# Side-chain swaps in a nanobody against UPF0235 protein A2Z35_02180

The target was UPF0235 protein A2Z35_02180 from Actinobacteria bacterium RBG_19FT_COMBO_36_27.

Target sequence: MKTENVKLIITPNSAVSGVYGTYKDRIKIKLNSIPEKGRANKELIKFISNKTGVPRKNIKIIAGEKSIYKEISINHDKDLDLTSKLLSD

Starting nanobody, numbered sequentially along the chain: QVQLQESGGGLVEAGGSLRLSCLGSGLTDDNYARGWFRQAPGKEREFVASILMGYSNTNYADSVKGRFTISRDNAKNTVYLQMSSLKPEDTAVYYCAGDHILEWSVWGQGTQVTVSS

Backbone model:
């Protein structure tokens, strides 16, 4: 098991959840969610889990819970760099 | 300054195919997404597809999955939309766009696609 920390910039109200680039040292993710009541955070964890194959319980927001500038912790045993996985299909 | 120019629109019969091209000039940052949107008369502009320049990441609206393919040629700073199995409801002006920082802020002039029944 290893832990990877990933810095993100997150916006809601996208027609399609996905990775839309990078900005500085952050991966830019847009989410198909309403910008209210922490729905974006739940959708973010779901999106990361689906994209990486890592269970949701192993994905935690460790900084920026109420900010578009977030950092997440991913605990996993995959052979891949999960940052690279997010930037690919 | 980034400029985008669409081409390849036209009239096609239902079931047919078209390939749209989007030529860019200015910014060549491989970290930006390029995408296609469309707007039918009386409707709001809607997302169609996007590709992350410099990587392999793509996104598609559900309405076009399996029928449309977005691709890129970075040497030509060009993005393509291959449209297959076209339906009359695909009739729209198709816009190429570039996503900058937090929003789609660079837009082409649009190319008309008309699908006849």
């Amino acid at each position: 098991m290893k832990t990877e920390n990933v810095k993100l910039i997150i916006t809601p109200n996208s027609a399609v959840s996905g990775v839309y680039g990078t900005y500085k040292d952050r991966i830019k993710i847009k989410l198909n969610s309403i910008p209210e009541k922490g729905r974006a955070n739940k959708e973010l964890i779901k999106f990361i889990s689906n994209k990486t194959g890592v269970p949701r319980k192993n994905i935690k927001i460790i900084a920026g819970e109420k900010s578009i500038y977030k950092e997440i912790s991913i605990n996993h045993d995959k052979d891949l760099d999960l940052t690279s996985k997010l930037l690919s299909d | 300054q980034v400029q985008l120019q669409e081409s390849g629109g036209g009239l096609v019969e239902a079931g047919g195919s078209l390939r749209l091209s989007c030529l860019g000039s200015g910014l060549t940052d491989d970290n930006y997404a390029r995408g296609w949107f469309r707007q039918a008369p009386g409707k709001e502009r809607e997302f169609v597809a996007s590709i992350l320049m410099g990587y392999s990441n793509t996104n598609y609206a559900d309405s076009v999955k399996g029928r449309f393919t977005i691709s890129r040629d970075n040497a030509k700073n060009t993005v393509y939309l291959q449209m297959s199995s076209l339906k009359p409801e695909d009739t729209a002006v198709y816009y190429c766009a570039g996503d900058h920082i937090l929003e789609w802020s660079v837009w082409g002039q649009g190319t008309q696609v008309t699908v006849s029944s």

All structures and outcomes described here were computed, and none was measured in an experiment.

## The lysine pair and the CDR2 surface

D99T, in the binder's CDR3, was strongly disfavored by the calculation relative to the starting design, which served as the baseline. D99 had formed salt bridges with target K28 and K30, and the variant could not be placed reliably. Threonine is uncharged, so it probably left these lysines without a suitable partner.

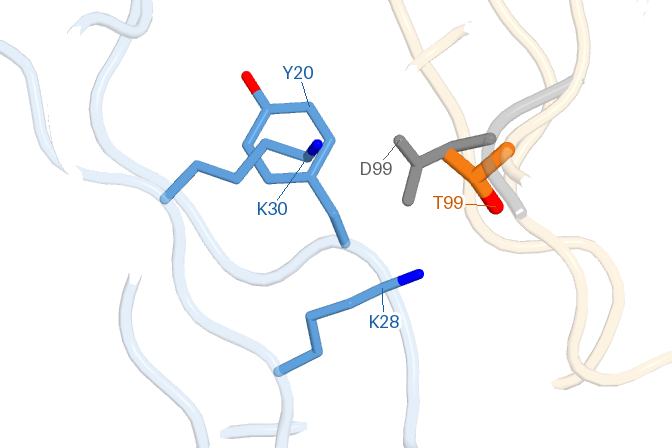
D99T near target Y20, K28 and K30, overlaid on the baseline pose, with the old side chain gray, the new one orange and target residues blue. Throughout, dashed lines are the polar contacts of just the one model drawn; a bond that most other predictions lack is treated as absent in the text.

The modelled interface also deteriorated sharply with L52D in CDR2. The leucine had rested against target V19, Y20 and G21, whereas the aspartate variant had no dependable pose. Burying a carboxylate against this largely nonpolar stretch would likely be costly.

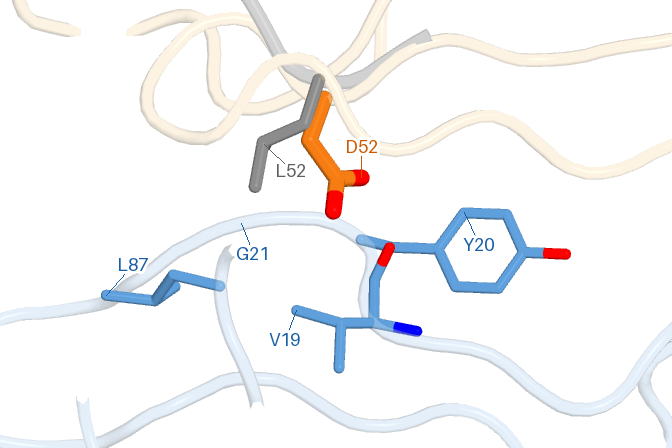
L52D overlaid on the baseline pose beside target V19, Y20, G21 and L87.

N57R+N59L, both in CDR2, was inferior by the score. Binder N57 had hydrogen-bonded to the backbone of target L86 and S88, and N59 had lain against target Y20. The variant's placement was uncertain. Arginine's length and charge, or the loss of the amide at 59, could each have been responsible.

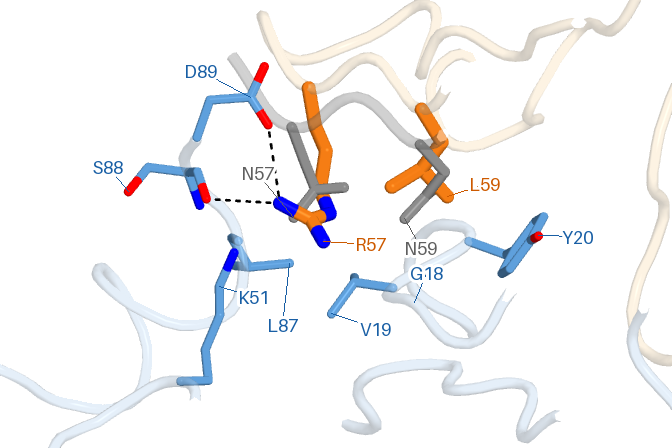
N57R+N59L with target G18, V19, Y20, K51, L87, S88 and D89.

## CDR1 and CDR3 along the target strands

N31T+I101Q was predicted to be very harmful. In CDR1, N31 had touched and hydrogen-bonded to target T22. In CDR3, I101 had contacted target Y23 and made a backbone hydrogen bond to K28. No reliable complex remained. A polar glutamine may have suited the Y23 ring poorly, but its effect was inseparable from that of shortening residue 31.

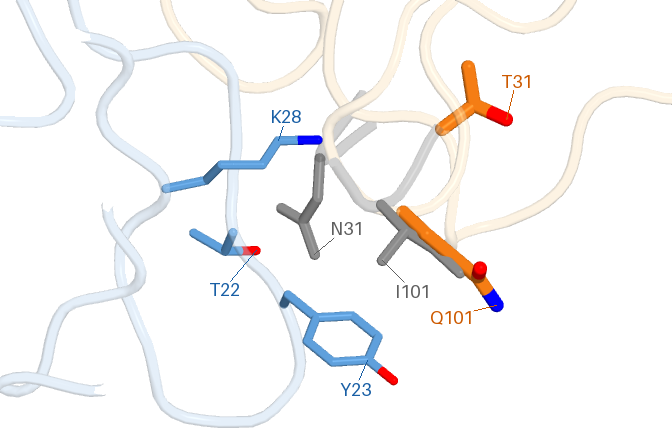
N31T+I101Q overlaid on the baseline pose near target T22, Y23 and K28.

The CDR1 candidate Y32W+A33L fell far below the baseline. Binder Y32 had only grazed target Y20, while A33 had sat against it. Both swaps added bulk, so crowding near that tyrosine was a plausible reason why no convincing pose emerged.

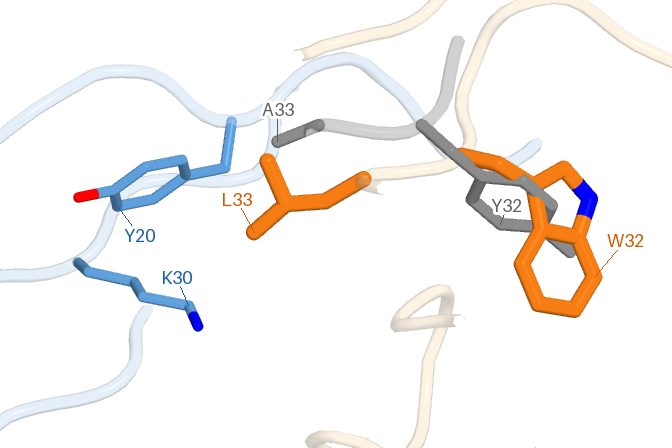
Y32W+A33L with target Y20 and K30.

The calculation strongly disfavored D99E. Glutamate kept the charge that had paired with target K28 and K30, yet the variant could not be positioned with confidence. Charge alone was evidently insufficient on this baseline, perhaps because the extra methylene displaced the carboxylate.

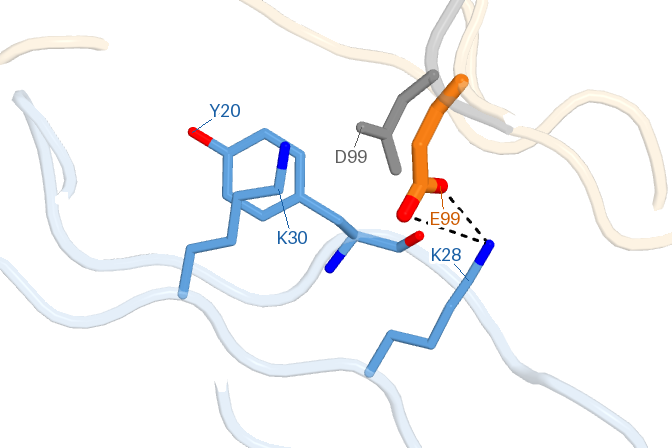
D99E with target Y20, K28 and K30.

With I101P, the modelled interface deteriorated greatly. The isoleucine's contact with target Y23 and backbone bond to K28 gave way to an unresolved pose. Proline lacks an amide hydrogen and restricts the backbone, either of which could have disturbed CDR3's fit along the target strand.

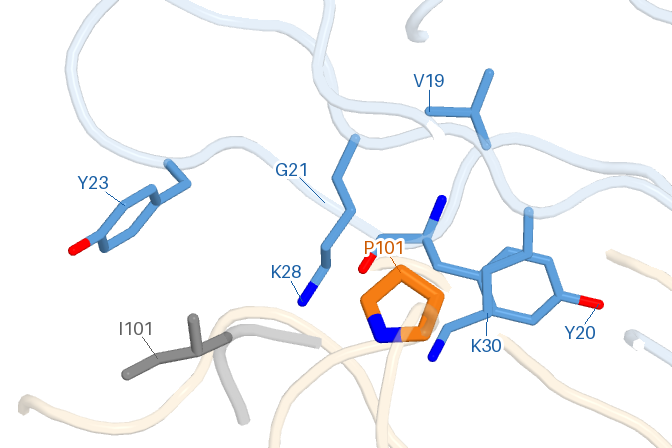
I101P overlaid on the baseline pose with target V19, Y20, G21, Y23, K28 and K30.

S50D+L102F was far inferior by the score and had no trustworthy placement. S50 in CDR2 had brushed target Y20, and the backbone of L102 in CDR3 had hydrogen-bonded to target K30. A new charge beside the tyrosine or a bulkier ring at 102 might have been at fault.

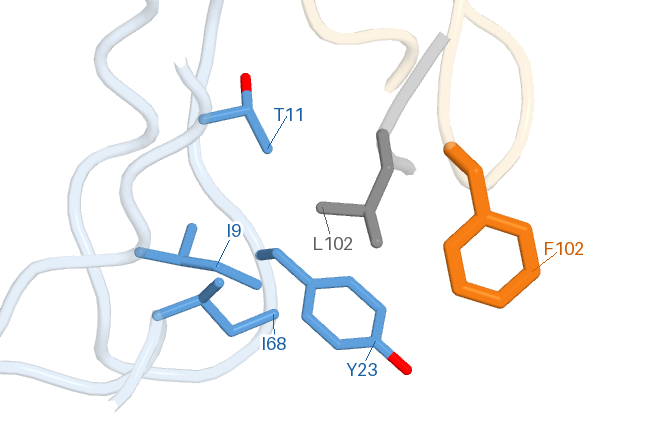
L102F overlaid on the baseline pose with target I9, T11, Y23 and I68.

## CDR2 at the target's C-terminus, with accompanying swaps

S56P, in CDR2, was favored by the calculation and became the baseline. The serine had hydrogen-bonded to the backbone of target D89. Proline instead lay against target S88, and neighboring binder N57 gained contacts with target V19 and L87. The ring may have held the loop in a shape that fitted the end of the target chain more closely.

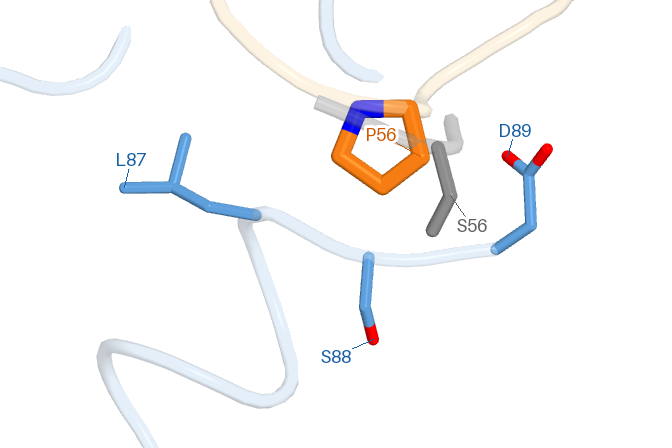
S56P with target L87, S88 and D89.

L52A+I101F was predicted to be very harmful on this baseline. Binder L52 had covered target V19, Y20 and G21, and I101 had touched target Y23. The candidate removed nonpolar bulk from CDR2 and added it to CDR3. With no reliable pose, the contacts offered no explanation.

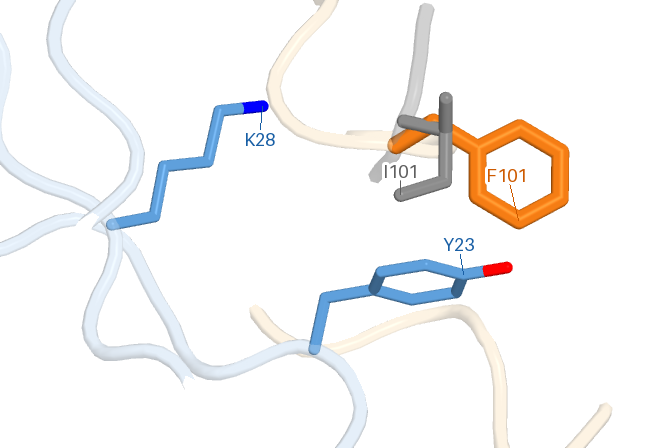
I101F overlaid on the baseline pose near target Y23 and K28.

A large deterioration followed Y32F+P56L. Binder Y32 had made only marginal contact with target Y20, P56 had rested on target S88, and the variant's position was uncertain. Leucine would have released the backbone restraint of proline, although loss of the hydroxyl at 32 could also have mattered.

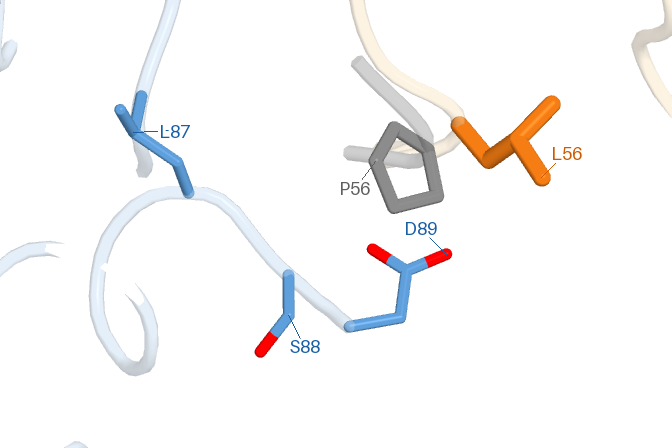
P56L overlaid on the baseline pose with target L87, S88 and D89.

The modelled interface improved with N57V+E103D, and both swaps were carried forward. V57 gave up the asparagine's hydrogen bonds to the target backbone and its contact with V19, but stayed against L87 and S88. Binder P56 gained a backbone-to-backbone bond with target D89. In CDR3, E103 had engaged target T11 and formed a salt bridge with K30, whereas the shorter D103 left T11 and bridged both K28 and K30. A compact nonpolar group beside L87 and a better-placed charge were both plausible benefits, but neither was tested alone.

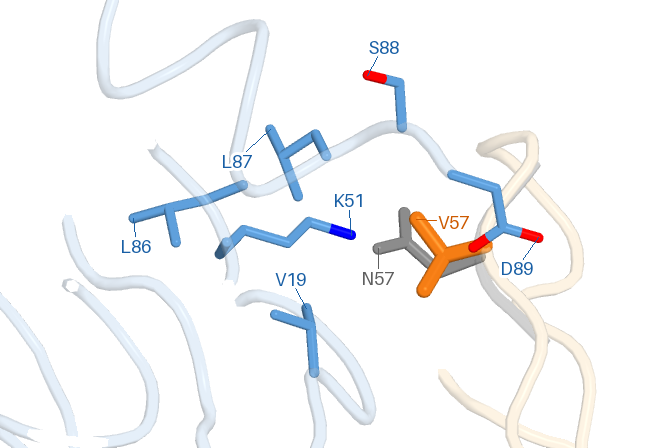
N57V with target V19, K51, L86, L87, S88 and D89.

## CDR3 and its partners around K28 and K30

D99E, now in a binder carrying P56, V57 and D103, was predicted to be harmless but no better, so D99 was retained. E99 kept the salt bridges to target K28 and K30 and also lay against K30. The backbones of binder I101 and L102 gained hydrogen bonds to K28 and K30, respectively, while H100 lost its backbone bond to K28 and D103 lost its salt bridges. These gains and losses may have cancelled. Tolerance of the longer acid evidently depended on the rest of the binder.

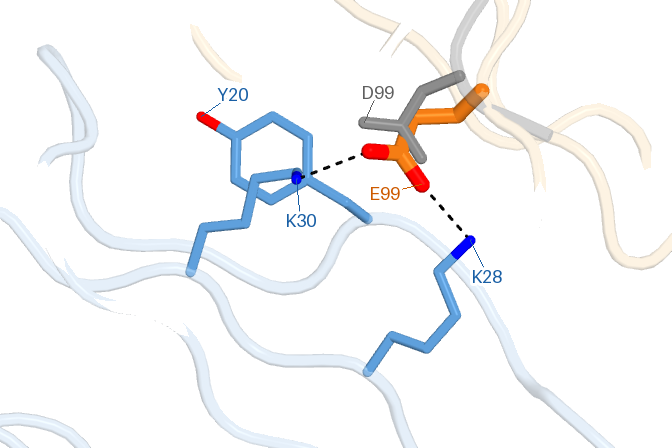
D99E with target Y20, K28 and K30.

L52A+I101F, applied to the same baseline, was superior by the score and was adopted. A52 only skimmed target Y20 and G21, giving up most of the leucine's contact. Where I101 had scarcely reached target K28, F101 lay against target I9 and Y23 and bonded to K28 through its backbone. Binder L102 gained contacts with target I9, T11 and I68, while A33 loosened from target Y20 and D103 lost its salt bridges.

Broader nonpolar contact by CDR3 may have outweighed those losses, although neither swap was isolated. The same pair had been strongly disfavored before N57V+E103D was introduced, so its value depended on that background.

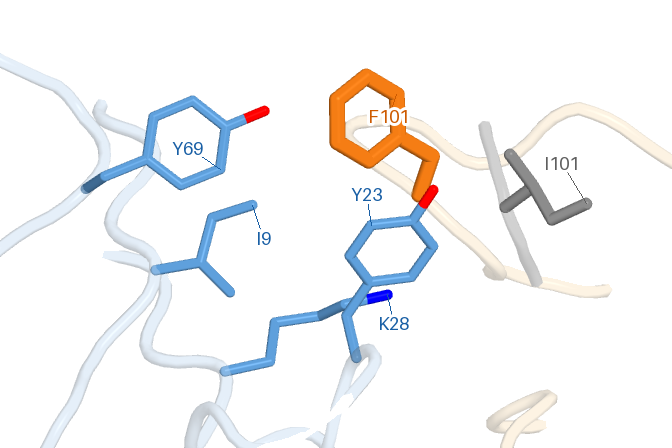
I101F with target I9, Y23, K28 and Y69.

The CDR3 candidate D99L+H100R was strongly disfavored and yielded no dependable complex. D99 had paired with target K28 and K30, and the backbone of H100 had bonded to K28. Removing an acid and adding a positive charge beside these lysines probably made the electrostatics unfavorable.

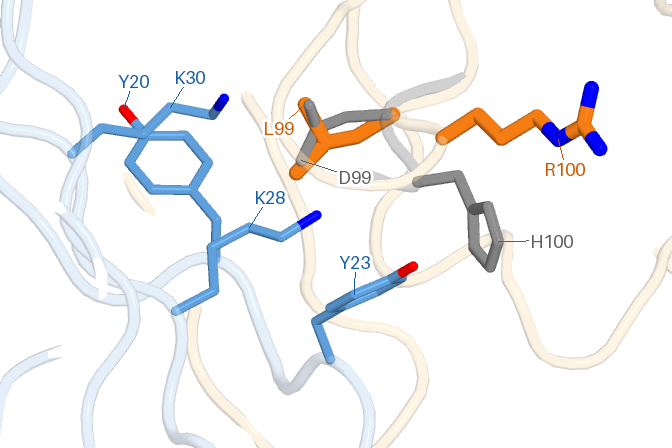
D99L+H100R overlaid on the baseline pose with target Y20, Y23, K28 and K30.

Y55F+D99S likewise ranked far below the baseline, with its placement unresolved. In CDR2, Y55 had contacted target T22 and L87. Phenylalanine preserved that ring, whereas serine removed the charge that had engaged target K28 and K30. Given the D99T result, the swap at 99 was the likelier cause.

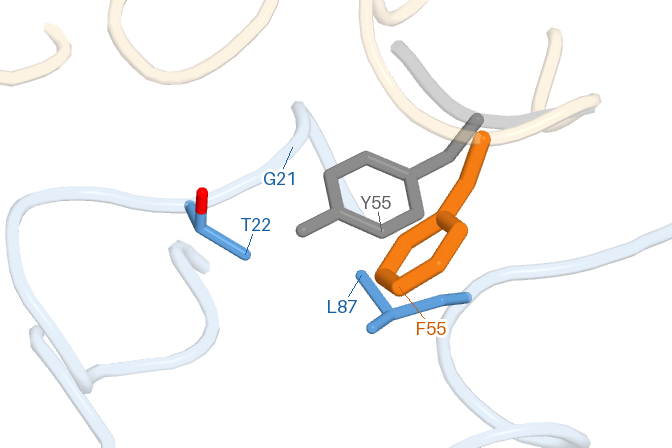
Y55F overlaid on the baseline pose with target G21, T22 and L87.

The modelled interface deteriorated markedly with P56S+H100R, and the binder shifted on the target. P56 had touched target S88 and bonded to the D89 backbone, while H100 had made a backbone bond to target K28. Neither replacement kept a consistent contact, and binder W104 came away from target K30. Both a looser CDR2 and repulsion between arginine and the lysines could have contributed.

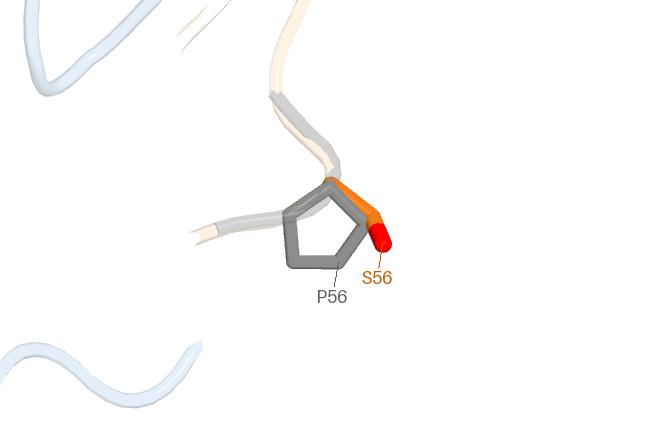
P56S, with the old binder overlaid on the new pose and no target residue close enough to be drawn.

## The CDR1 edge

N31Q was predicted to be very harmful and left the pose uncertain. In this baseline, binder N31 had only lightly touched target T22, Y23 and K24. Such slight contacts did not explain so large an effect from one added methylene.

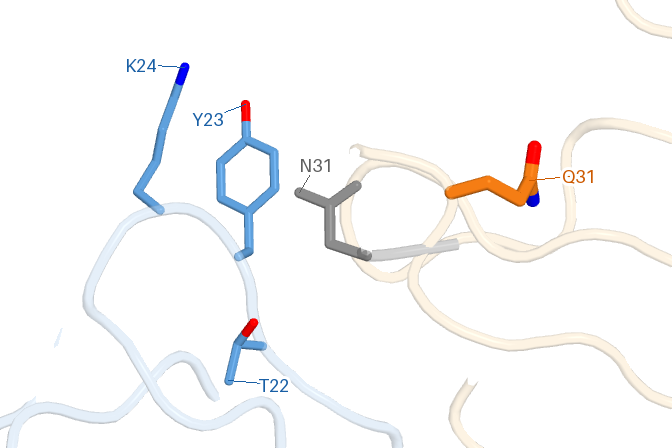
N31Q overlaid on the baseline pose with target T22, Y23 and K24.

A33L on its own was far inferior by the score, with no reliable placement. The binder's alanine had just reached target Y20. As with Y32W+A33L, the result suggested too little room for leucine, either against the target or within the nanobody.

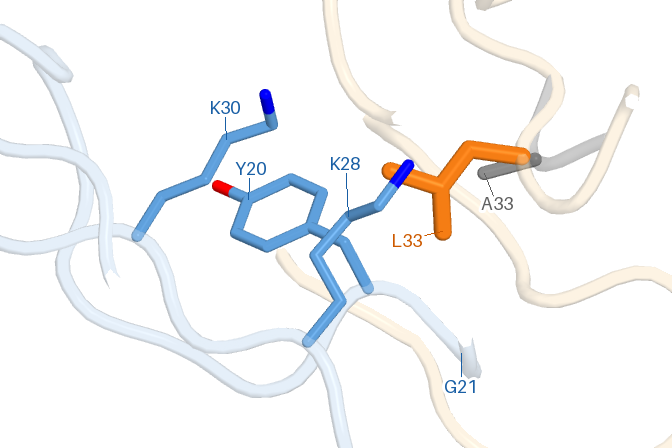
A33L overlaid on the baseline pose with target Y20, G21, K28 and K30.

## What the target wanted from a binder

The best design carried L52A+S56P+N57V+I101F+E103D. It was far superior to the start by the score, and its interface was predicted with confidence.

Best design: QVQLQESGGGLVEAGGSLRLSCLGSGLTDDNYARGWFRQAPGKEREFVASIAMGYPVTNYADSVKGRFTISRDNAKNTVYLQMSSLKPEDTAVYYCAGDHFLDWSVWGQGTQVTVSS

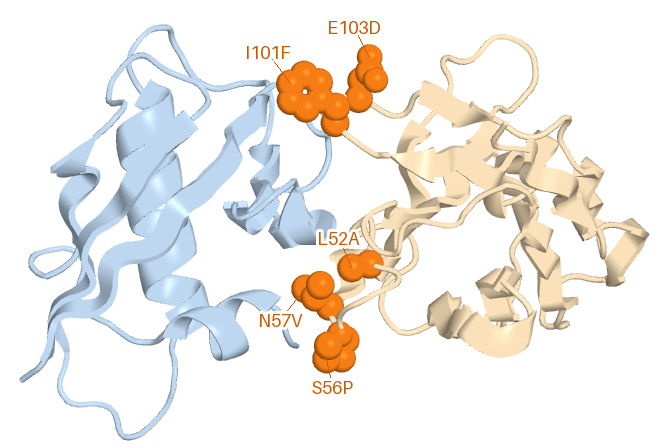
The whole final complex, with the target pale blue, the binder pale orange and side chains differing from the start shown as orange spheres.

At target K28 and K30, the predictions favored an acid at binder position 99. Aspartate served throughout, and glutamate matched it in only one background. Backbone hydrogen bonds from binder residues 100 to 102 also engaged these lysines. Nearby, the preferred design placed the nonpolar F101 against target I9 and Y23, and L102 against I9, T11 and I68.

At the target's C-terminus, the calculation favored a rigid, compact CDR2. Binder P56 contacted target S88 and bonded to D89, V57 met V19, L87 and S88, and T58 hydrogen-bonded to D89. The ring of binder Y55 lay against target T22 and L87. Target Y20 was surrounded by binder S50, N59, W104 and framework F47, with alanines at 33 and 52 at its margin.

The predictions argued against a neutral residue at binder position 99, aspartate at 52, proline at 101, and larger side chains at 31 or 33. Candidates that put arginine at 100 or removed P56 were also disfavored, though only in paired swaps. D99E and L52A+I101F each changed outcome between baselines, so the calculation favored side chains that suited both the target and the rest of the binder.